How does an antibody grip a surface where acidic and basic side chains sit among small residues and exposed backbone? Charges need partners, and any polar group stripped of water needs a hydrogen bond in return. This is the problem posed by a bacterial HMA domain-containing protein, at a site made of helices, strands and loops. Every structure and outcome here is computed rather than measured.

The target: MNDLTFAVSGLTCQGCVRSVTKAIQKSDPQAQVEVNLDEMKLKAQTQLSAAELQARIEAAGFSGHEIAV

The starting antibody Fv: VH: QVHLVQSGSELKKPGASVKVSCKASGYSITGNLIKWVRQAPGQGLEWMGWIFASTGFTAYAQGFTGRFVFSLDTSVDTAFLEISSLKTEDTGIYYCATVIYDPSPYSPSGDGYSDVWGRGTLVTVSS VL: QSVLTQPPSASGTPGQSVNISCSGSSSNIGSTNVYWYQQLPGTAPKLLIYRNNNRPSGVPDRFSGSKSDTSASLAISGLRSEDEADYYCATYDDDSDEELFGGGTKLTVL

The two are predicted to dock like this:
């Protein structure tokens, strides 16, 4: 289980937050995803690696990169 | 530096099976994903699907949901594509590819995003 | 069924510019990131543009990407004979949860 924080862009609404959450959960159904739209940050508790999480974010139509917290 | 080394060409008869390998060198496939892409002779690229090493998540494009199986052996950093019940229309070049993610600002790949492709494995299915 | 449409061919003379279009839909180009690949004869594809308009390290700035609404475009300025290749757009389709490739554009440099 990894705790990952990503700076994200392209997320503009709560519907988009649900879409990216579902995309991540397709690859890890137990993932816990929190998105702060004001800070443009995505936090995930997931078995996915940073590279795999980035791939799901990219597939959902957004961009992101891991940041240190 | 990262390489994906694919197994050599295969000549098969209809109804046979083939297993294509894709070995990672210069990085571990643990914590990474592999996608598979087919290119039939004289045709464009077709995404076949992907496999995520950390969760085992595997998805296939609609046209590849039956006879095509992706797998991984992380102990030897190798991804596999197995095709059963081969048909002549399976003839083509099969590529494996991965995305290299490196968040370091001094990464050789620039802003930490690049991809790596194997050179392809030609599978010829002919009666 | 989702399809990315590219012209099957394009041409230009050395030193000029060319644009290669990629037409999709709201479930793909309209909502997801666009990637462009160059495939030189007899070789594997190579990433040329990622996230609509970014170049990986080593790709010259004469290659640029853009998108608007449900269409994307690859622009190549200062054409050179080594640019003669097949070019593919790619994007993820939210409805099918699949990556799509365009049919490819064969660029000839005259």
């Amino acid at each position: 289980m990894n705790d990952l924080t990503f700076a994200v862009s392209g997320l503009t609404c709560q519907g988009c937050v649900r879409s990216v959450t579902k995309a991540i959960q397709k690859s890890d159904p137990q993932a816990q995803v929190e998105v702060n739209l004001d800070e443009m940050k995505l936090k995930a508790q997931t078995q996915l690696s940073a590279a795999e999480l980035q791939a799901r974010i990219e597939a959902a139509g957004f961009s992101g990169h891991e940041i240190a917290v | 530096q990262v390489h994906l080394v694919q197994s050599g060409s295969e000549l098969k008869k209809p109804g046979a099976s083939v297993k294509v390998s894709c070995k990672a060198s210069g990085y571990s496939i643990t914590g990474n994903l592999i996608k598979w892409v087919r290119q039939a002779p004289g045709q464009g690229l077709e995404w076949m699907g992907w496999i995520f090493a950390s969760t085992g998540f595997t998805a296939y494009a609609q046209g590849f949901t039956g006879r095509f199986v992706f797998s991984l052996d992380t102990s030897v950093d190798t991804a596999f594509l197995e095709i059963s019940s081969l048909k002549t229309e399976d003839t083509g070049i099969y590529y494996c590819a991965t995305v290299i993610y490196d968040p370091s600002p001094y990464s050789p790949s620039g802003d930490g995003y690049s991809d790596v492709w194997g050179r392809g494995t030609l599978v010829t299915v002919s009666s | 069924q989702s399809v990315l449409t590219q012209p099957p061919s394009a041409s230009g003379t050395p030193g000029q510019s060319v644009n290669i279009s990629c037409s999709g839909s709201s479930s793909n180009i309209g909502s997801t990131n666009v990637y462009w690949y160059q495939q030189l004869p007899g070789t594997a594809p190579k990433l040329l543009i990622y996230r609509n308009n970014n170049r990986p390290s080593g790709v010259p700035d004469r290659f640029s990407g853009s998108k608007s609404d449900t269409s994307a475009s690859l622009a190549i300025s200062g054409l050179r004979s080594e640019d003669e290749a097949d070019y593919y757009c790619a994007t993820y389709d939210d409805d099918s949860d699949e990556e799509l490739f365009g049919g490819g554009t064969k660029l000839t440099v005259l």

Numbering is sequential along each chain. H: and L: mark the antibody's heavy and light chains, and unprefixed residues belong to the target. The starting design is the first lead.

Problem: H:Val99, in CDR-H3, has no steady contact with the target. What does H:V99I do?

Solution: The candidate outperforms the starting design in silico and becomes the current lead. H:Ile99 makes no steady contact either, but H:Tyr113 now packs against Glu58, and L:Asn33 gains a hydrogen bond to that residue's backbone. The extra methylene may help settle the loop.

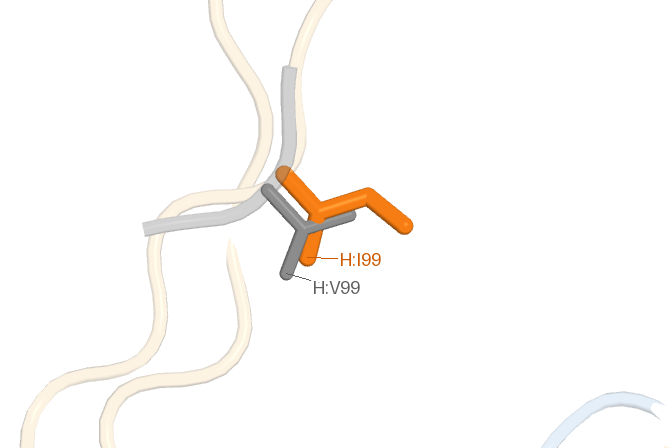
H:V99I, with no target residue near enough to draw; close-ups show old side chains in gray, new ones in orange and target residues in blue. Throughout, dashed lines are the polar contacts of just the one model drawn; the description keeps to bonds found in a majority of the models.

Problem: H:Phe57 in CDR-H2 lies against Lys26 and Ser27. In CDR-L3, L:Tyr92 rests on Ala59, while L:Ser96 has no steady partner. How does H:F57Y + L:Y92H + L:S96T fare?

Solution: It outperforms the current lead in silico, and all three mutations are kept. The new residues repeat the old contacts, and L:Asp97 loses its salt bridge to Lys26. More polar rings may suit these surroundings, but the contacts do not explain the gain.

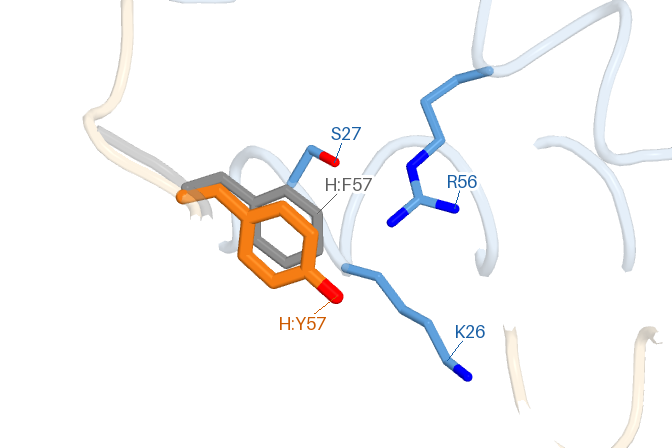
H:F57Y beside Lys26, Ser27 and Arg56.

Problem: The backbone of H:Gly31 in CDR-H1 hydrogen-bonds to Ser49. L:Asn33 in CDR-L1 bonds to Glu58 and the backbones of Glu58 and Phe62, and touches Gly61. What follows from H:G31E + L:N33D?

Solution: In silico it underperforms badly, with no reliable placement on the target. Aspartate lacks the amide's hydrogen-bond donor and would face Glu58 with a like charge. Replacing glycine could also strain CDR-H1.

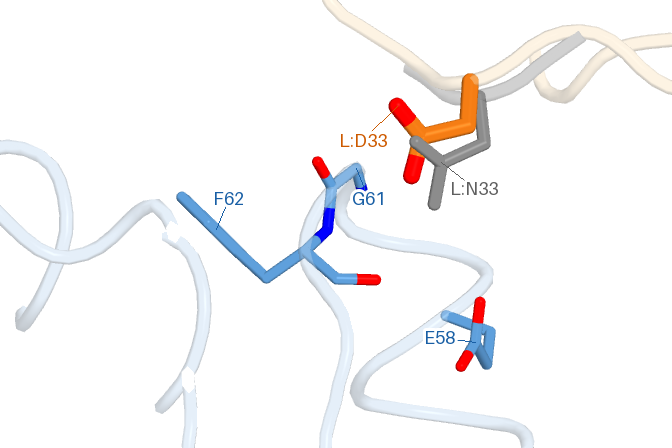
L:N33D overlaid on the lead's pose, with Glu58, Gly61 and Phe62.

Problem: In CDR-H2, H:Thr55 hydrogen-bonds to the Ser27 backbone and packs against Asp28, Gln47 and Leu48. H:Gly56 has no steady contact. What about H:T55A + H:G56T?

Solution: This pair underperforms in silico, and the antibody docks differently. H:Ala55 only grazes Ser9 and Met40, and H:Thr56 finds no partner. Losing the threonine hydroxyl may release an anchor, or losing glycine may reshape the turn.

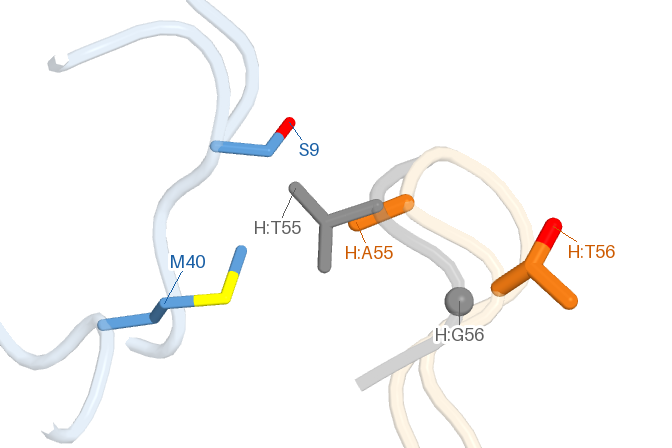
H:T55A + H:G56T near Ser9 and Met40, with the lead overlaid on the candidate's pose.

Problem: H:Asn32 in CDR-H1 brushes Ser49, Ala51 and Glu52. H:Tyr57 covers Lys26 and Ser27, and L:His92 meets Ala59. Where does H:N32S + H:Y57F + L:H92Y land?

Solution: It underperforms the current lead in silico. H:Ser32 just reaches Glu52, and both restored rings keep their partners. H:Leu33 gains packing on Glu52, while H:Trp50 loses Arg56. Undoing two earlier mutations may be the cost, though the serine could contribute.

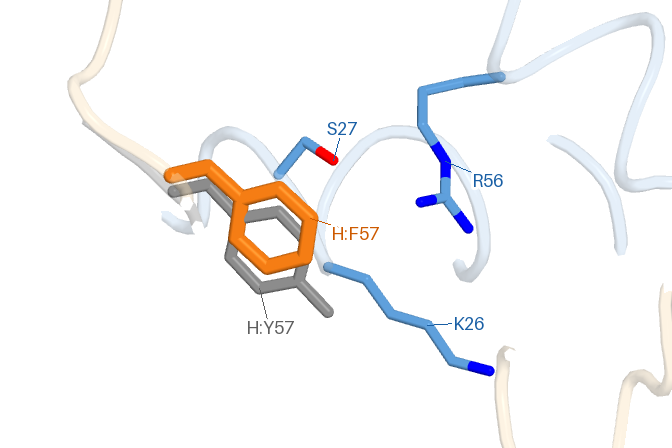
H:Y57F with Lys26, Ser27 and Arg56.

Problem: L:Arg51 in CDR-L2 forms a salt bridge with Glu58 and touches Ser63. H:Thr55 holds the Ser27 backbone, and L:His92 sits on Ala59. Can these sites take H:T55H + L:R51Y + L:H92F?

Solution: The candidate underperforms by a wide margin in silico, and its docking is uncertain. Tyrosine cannot replace the charge paired with Glu58, and histidine may crowd the threonine's niche, but no single mutation can be blamed.

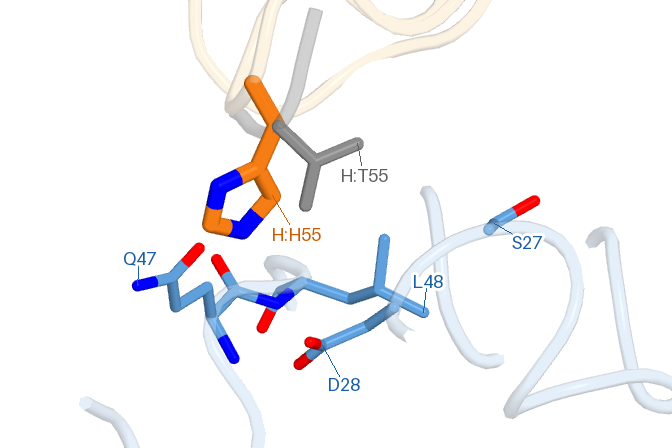
H:T55H overlaid on the lead's pose, with Ser27, Asp28, Gln47 and Leu48.

Problem: H:Leu33 in CDR-H1 lightly touches Glu52 and Ala55, H:Tyr57 packs against Lys26 and Ser27, and L:Asn33 bonds to Glu58 and Phe62. What happens with H:L33F + H:Y57N + L:N33D?

Solution: It underperforms heavily in silico, without a dependable pose. Both candidates carrying L:N33D end this way, which fits repulsion from Glu58, although neither isolates it. Added bulk at H:33 and the missing ring at H:57 may also matter.

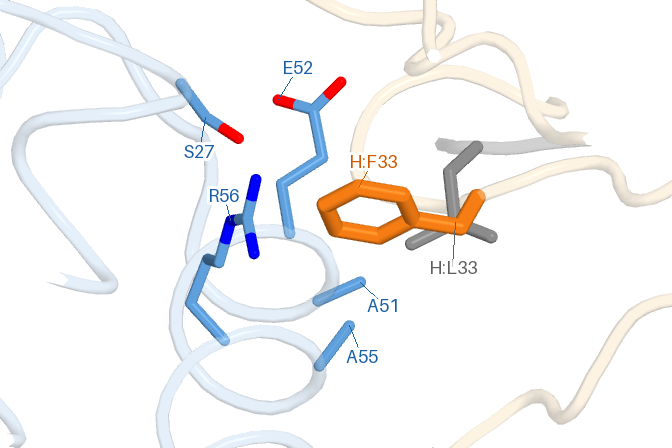
H:L33F overlaid on the lead's pose, near Glu52, Ala55 and Arg56.

Problem: H:Phe52 in CDR-H2 packs against Ser27, Glu52 and Arg56, while H:Asn32 skims Ser49, Ala51 and Glu52. What is the effect of H:N32R + H:F52W?

Solution: In silico the pair underperforms severely, and no convincing complex emerges. Arginine could in principle pair with Glu52, but both replacements are larger and may overfill the space along this helix.

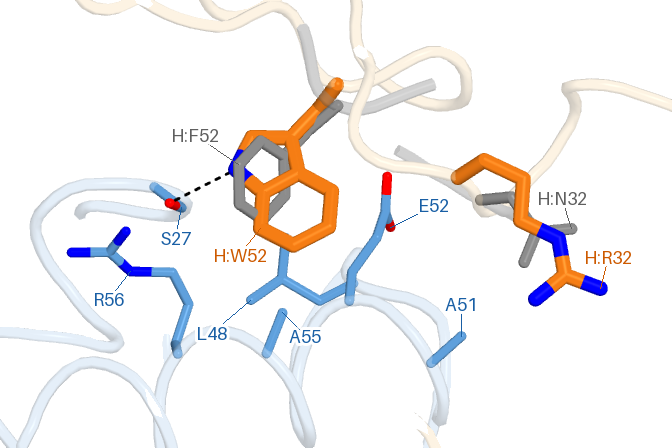
H:F52W and H:N32R among Ser27, Leu48, Ala51, Glu52 and Arg56.

Problem: L:Thr32 in CDR-L1 rests on Gly61, H:Asn32 lies lightly against Ser49, Ala51 and Glu52, and H:Tyr57 meets Lys26 and Ser27. How does H:N32L + H:Y57F + L:T32N compare?

Solution: It underperforms in silico and adopts another pose. H:Phe57 moves to Glu39 and Met40, H:Leu32 grazes His65, and L:Asn32 has no steady contact. These contacts describe the move without revealing its cause.

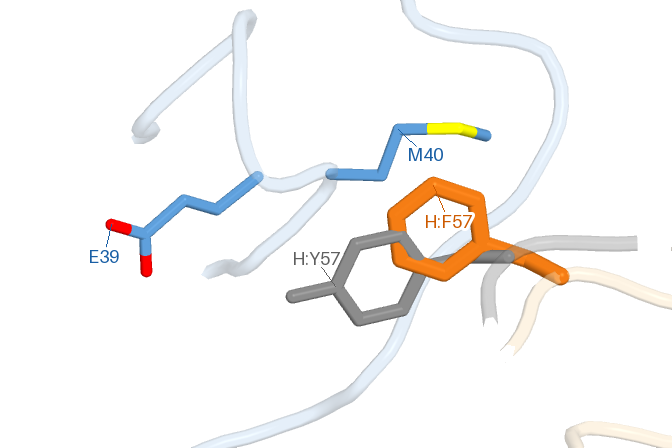
H:Y57F near Glu39 and Met40, with the lead overlaid on the candidate's pose.

Problem: H:Tyr57 lays its ring against Lys26 and Ser27. What does H:Y57R do alone?

Solution: It underperforms sharply in silico. H:Arg57 bonds to the Ser27 backbone and packs against Ser27 and Pro29, but leaves Lys26. H:Thr55 loses its own bond to that backbone and its contact with Leu48, and H:Trp50 loses Arg56. The arginine seems to displace a useful neighbour, and its charge probably sits poorly near Lys26 and Arg56.

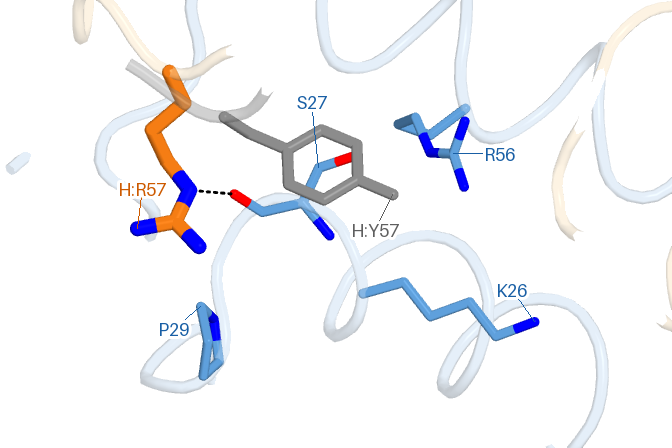
H:Y57R with Lys26, Ser27, Pro29 and Arg56.

Problem: L:Thr32 packs against Gly61, where the target's backbone is exposed. What comes of L:T32D?

Solution: This mutation underperforms in silico. L:Asp32 keeps the packing and adds a hydrogen bond to the Gly61 backbone, and L:Arg51 gains one to the Gly64 backbone. However, L:Asn33 loses Gly61 and its bond to the Glu58 backbone, and H:Trp50 loses Arg56. A carboxylate near Glu58 probably costs more than the new bonds repay.

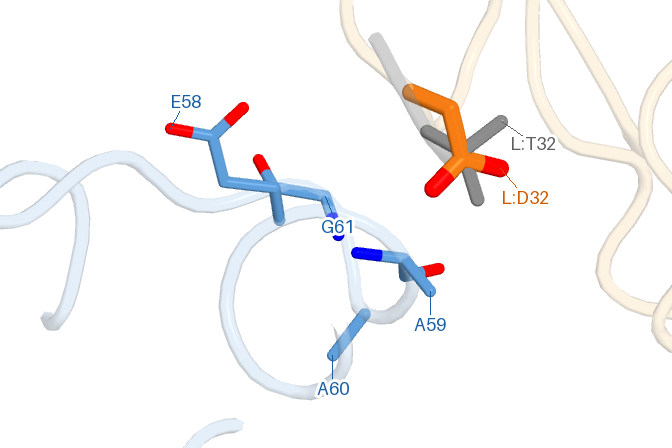
L:T32D beside Glu58, Ala59, Ala60 and Gly61.

Problem: H:Phe52 contacts Ser27, Glu52 and Arg56, and L:His92 contacts Ala59. How does H:F52H + L:H92R turn out?

Solution: It underperforms greatly in silico, leaving the pose unresolved. Histidine offers less nonpolar surface than phenylalanine, and arginine puts a long, charged chain against a methyl group. With the earlier tryptophan candidate, this hints that phenylalanine fits H:52 closely, though neither tests it alone.

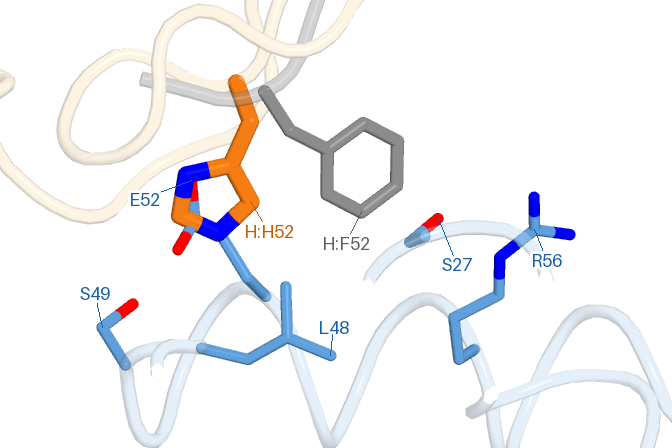
H:F52H overlaid on the lead's pose, with Ser27, Leu48, Glu52 and Arg56.

Problem: H:Ser54 in CDR-H2 touches Leu48 and bonds to Glu52 through side chain and backbone. H:Tyr101 in CDR-H3 packs against Ala51, Gln54, His65 and Glu66, bonding to the Glu66 backbone. L:Tyr35 in CDR-L1 bonds to Glu58. What about H:S54F + H:Y101W + L:Y35V?

Solution: In silico this candidate underperforms drastically, with no trustworthy pose. Each mutation removes a hydroxyl from a hydrogen-bonding residue, so Glu52 and Glu58 may both be left short of donors.

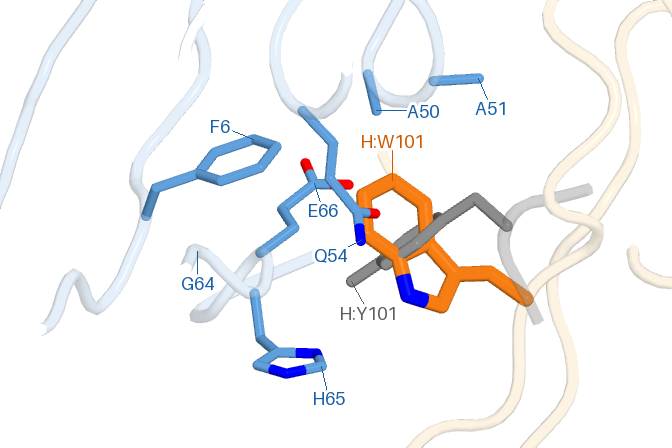
H:Y101W among Phe6, Ala51, Gln54, His65 and Glu66.

Problem: H:Ala53 in CDR-H2 bonds to Glu52 through its backbone. L:Asp97 in CDR-L3 touches Lys26 and forms a salt bridge with Arg56. What does H:A53S + L:D97F bring?

Solution: It outperforms in silico and takes over as the current lead. H:Ser53 adds a side-chain hydrogen bond to Glu52. L:Phe97 trades the salt bridge for packing against Lys22, Ala23, Ala59 and Ala60, while L:Asp95 pairs with Lys22 and H:Trp50 loses Arg56. Either the extra donor or the nonpolar packing could explain the gain.

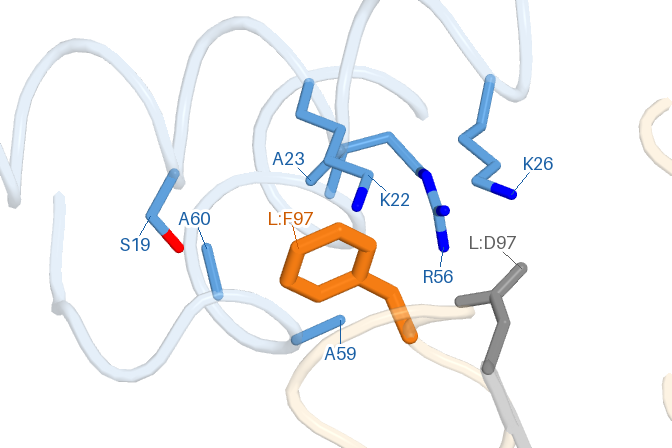
L:D97F with Lys22, Ala23, Lys26, Arg56, Ala59 and Ala60.

Problem: H:Ser114 in CDR-H3 has no steady contact, L:Thr32 rests on Gly61, and L:Phe97 covers Lys22, Ala23, Ala59 and Ala60. How does H:S114F + L:T32I + L:F97D fare?

Solution: The trio outperforms in silico and becomes the current lead. L:Asp97 bridges to Lys26 and Arg56, L:Ile32 stays on Gly61, and H:Phe114 has no steady partner. H:Tyr113 gains Ala51 and Gln54 as H:Tyr101 loses Gln54 and Ala55. H:Leu33 packs against Glu52, though H:Ser53 loses its side-chain bond there. H:Phe114 may rearrange CDR-H3, but the credit cannot be divided.

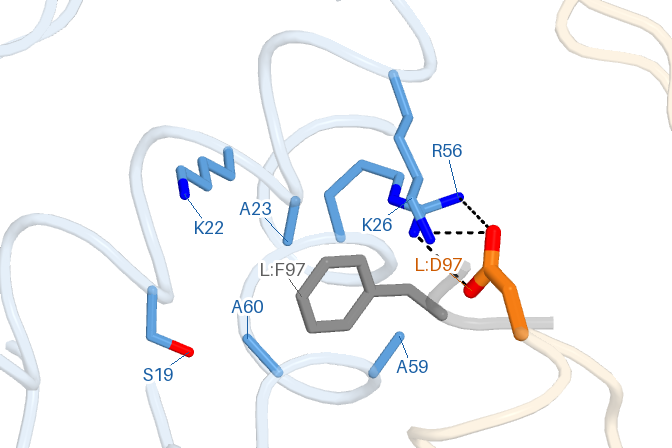
L:F97D with Lys22, Ala23, Lys26, Arg56, Ala59 and Ala60.

Problem: L:His92 packs against the methyl group of Ala59. What does L:H92L do there?

Solution: It underperforms by a large margin in silico, although L:Leu92 still touches Ala59. The contacts do not explain the drop. Histidine's flat, polar ring may support the surrounding loops in a way leucine cannot.

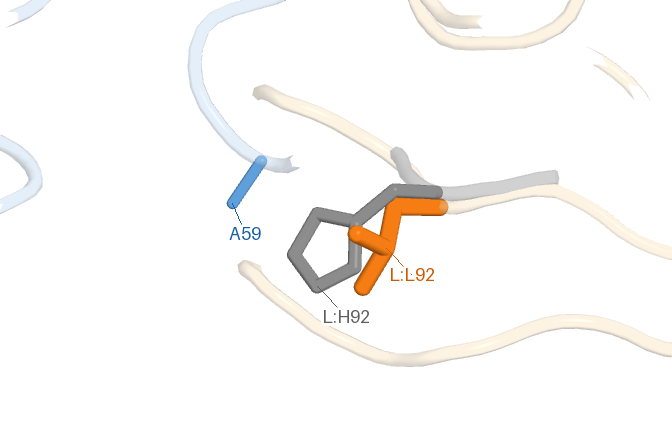
L:H92L next to Ala59.

Problem: H:Tyr57 meets Lys26 and Ser27, L:Ile32 meets Gly61, and L:His92 meets Ala59. What results from H:Y57F + L:I32T + L:H92Y?

Solution: In silico it underperforms substantially. The three restored residues keep the same partners, but L:Asn33 swaps its bond to Ser63 for one to the Phe62 backbone, and L:Arg51 loses the Gly64 backbone. At least one replaced residue seems to matter, perhaps by positioning the light chain.

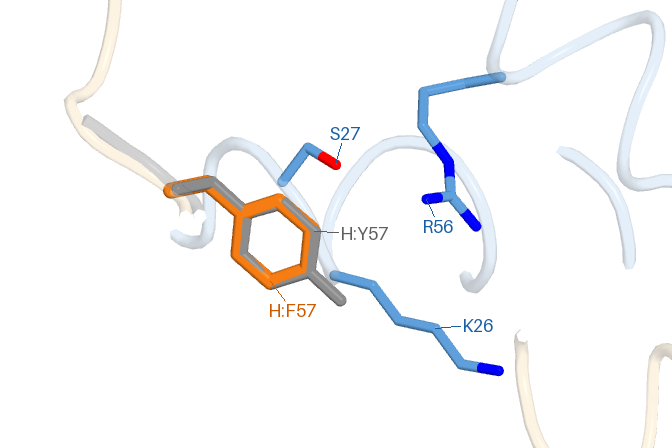
H:Y57F against Lys26, Ser27 and Arg56.

The best design is therefore the current lead, carrying H:A53S + H:F57Y + H:V99I + H:S114F + L:T32I + L:Y92H + L:S96T. It far outperforms the starting design in silico, and its interface is predicted with confidence.

Its sequence: VH: QVHLVQSGSELKKPGASVKVSCKASGYSITGNLIKWVRQAPGQGLEWMGWIFSSTGYTAYAQGFTGRFVFSLDTSVDTAFLEISSLKTEDTGIYYCATIIYDPSPYSPSGDGYFDVWGRGTLVTVSS VL: QSVLTQPPSASGTPGQSVNISCSGSSSNIGSINVYWYQQLPGTAPKLLIYRNNNRPSGVPDRFSGSKSDTSASLAISGLRSEDEADYYCATHDDDTDEELFGGGTKLTVL

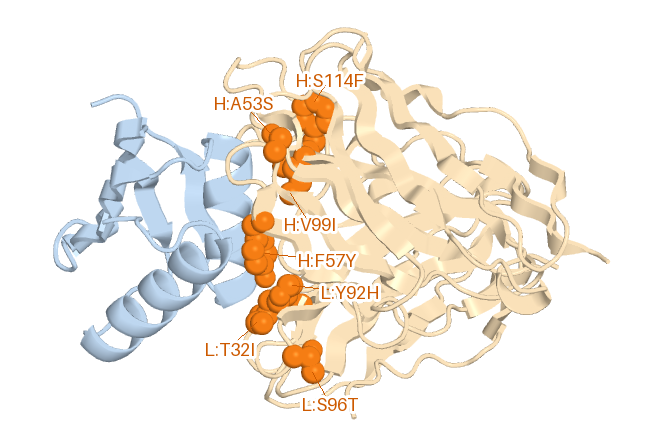
The final complex, with the target pale blue, the antibody pale orange and side chains that differ from the start as orange spheres.

What does this target want from a binder? The predictions favor hydrogen-bond donors around its two helical glutamates. Glu52 takes the backbone of H:Ser53 and both the backbone and hydroxyl of H:Ser54, while Glu58 takes L:Asn33, L:Tyr35 and the positive charge of L:Arg51. H:Gly31 holds Ser49, and H:Thr55 anchors the Ser27 backbone. Lys26 and Arg56 pair with aspartate at L:97, although phenylalanine there finds useful-looking packing nearby.

Around these polar contacts, the predictions favor well-fitted rings: phenylalanine at H:52 against Ser27, Leu48, Glu52 and Arg56, tyrosine at H:57 against Lys26 and Ser27, and histidine at L:92 on Ala59. A CDR-H3 tyrosine, H:Tyr113 in the final design, covers Phe6, Ala51, Gln54 and His65 and bonds to the Glu66 backbone. An uncharged, branched residue suits L:32 over Gly61, and positions without steady contact, such as H:99, can still help.

The clearest things to avoid, each tested alone, are arginine at H:57, aspartate at L:32 and leucine at L:92. Combined mutations also argue, less directly, against an acid at L:33, resizing the ring at H:52, and removing the donors that face Glu52 and Glu58.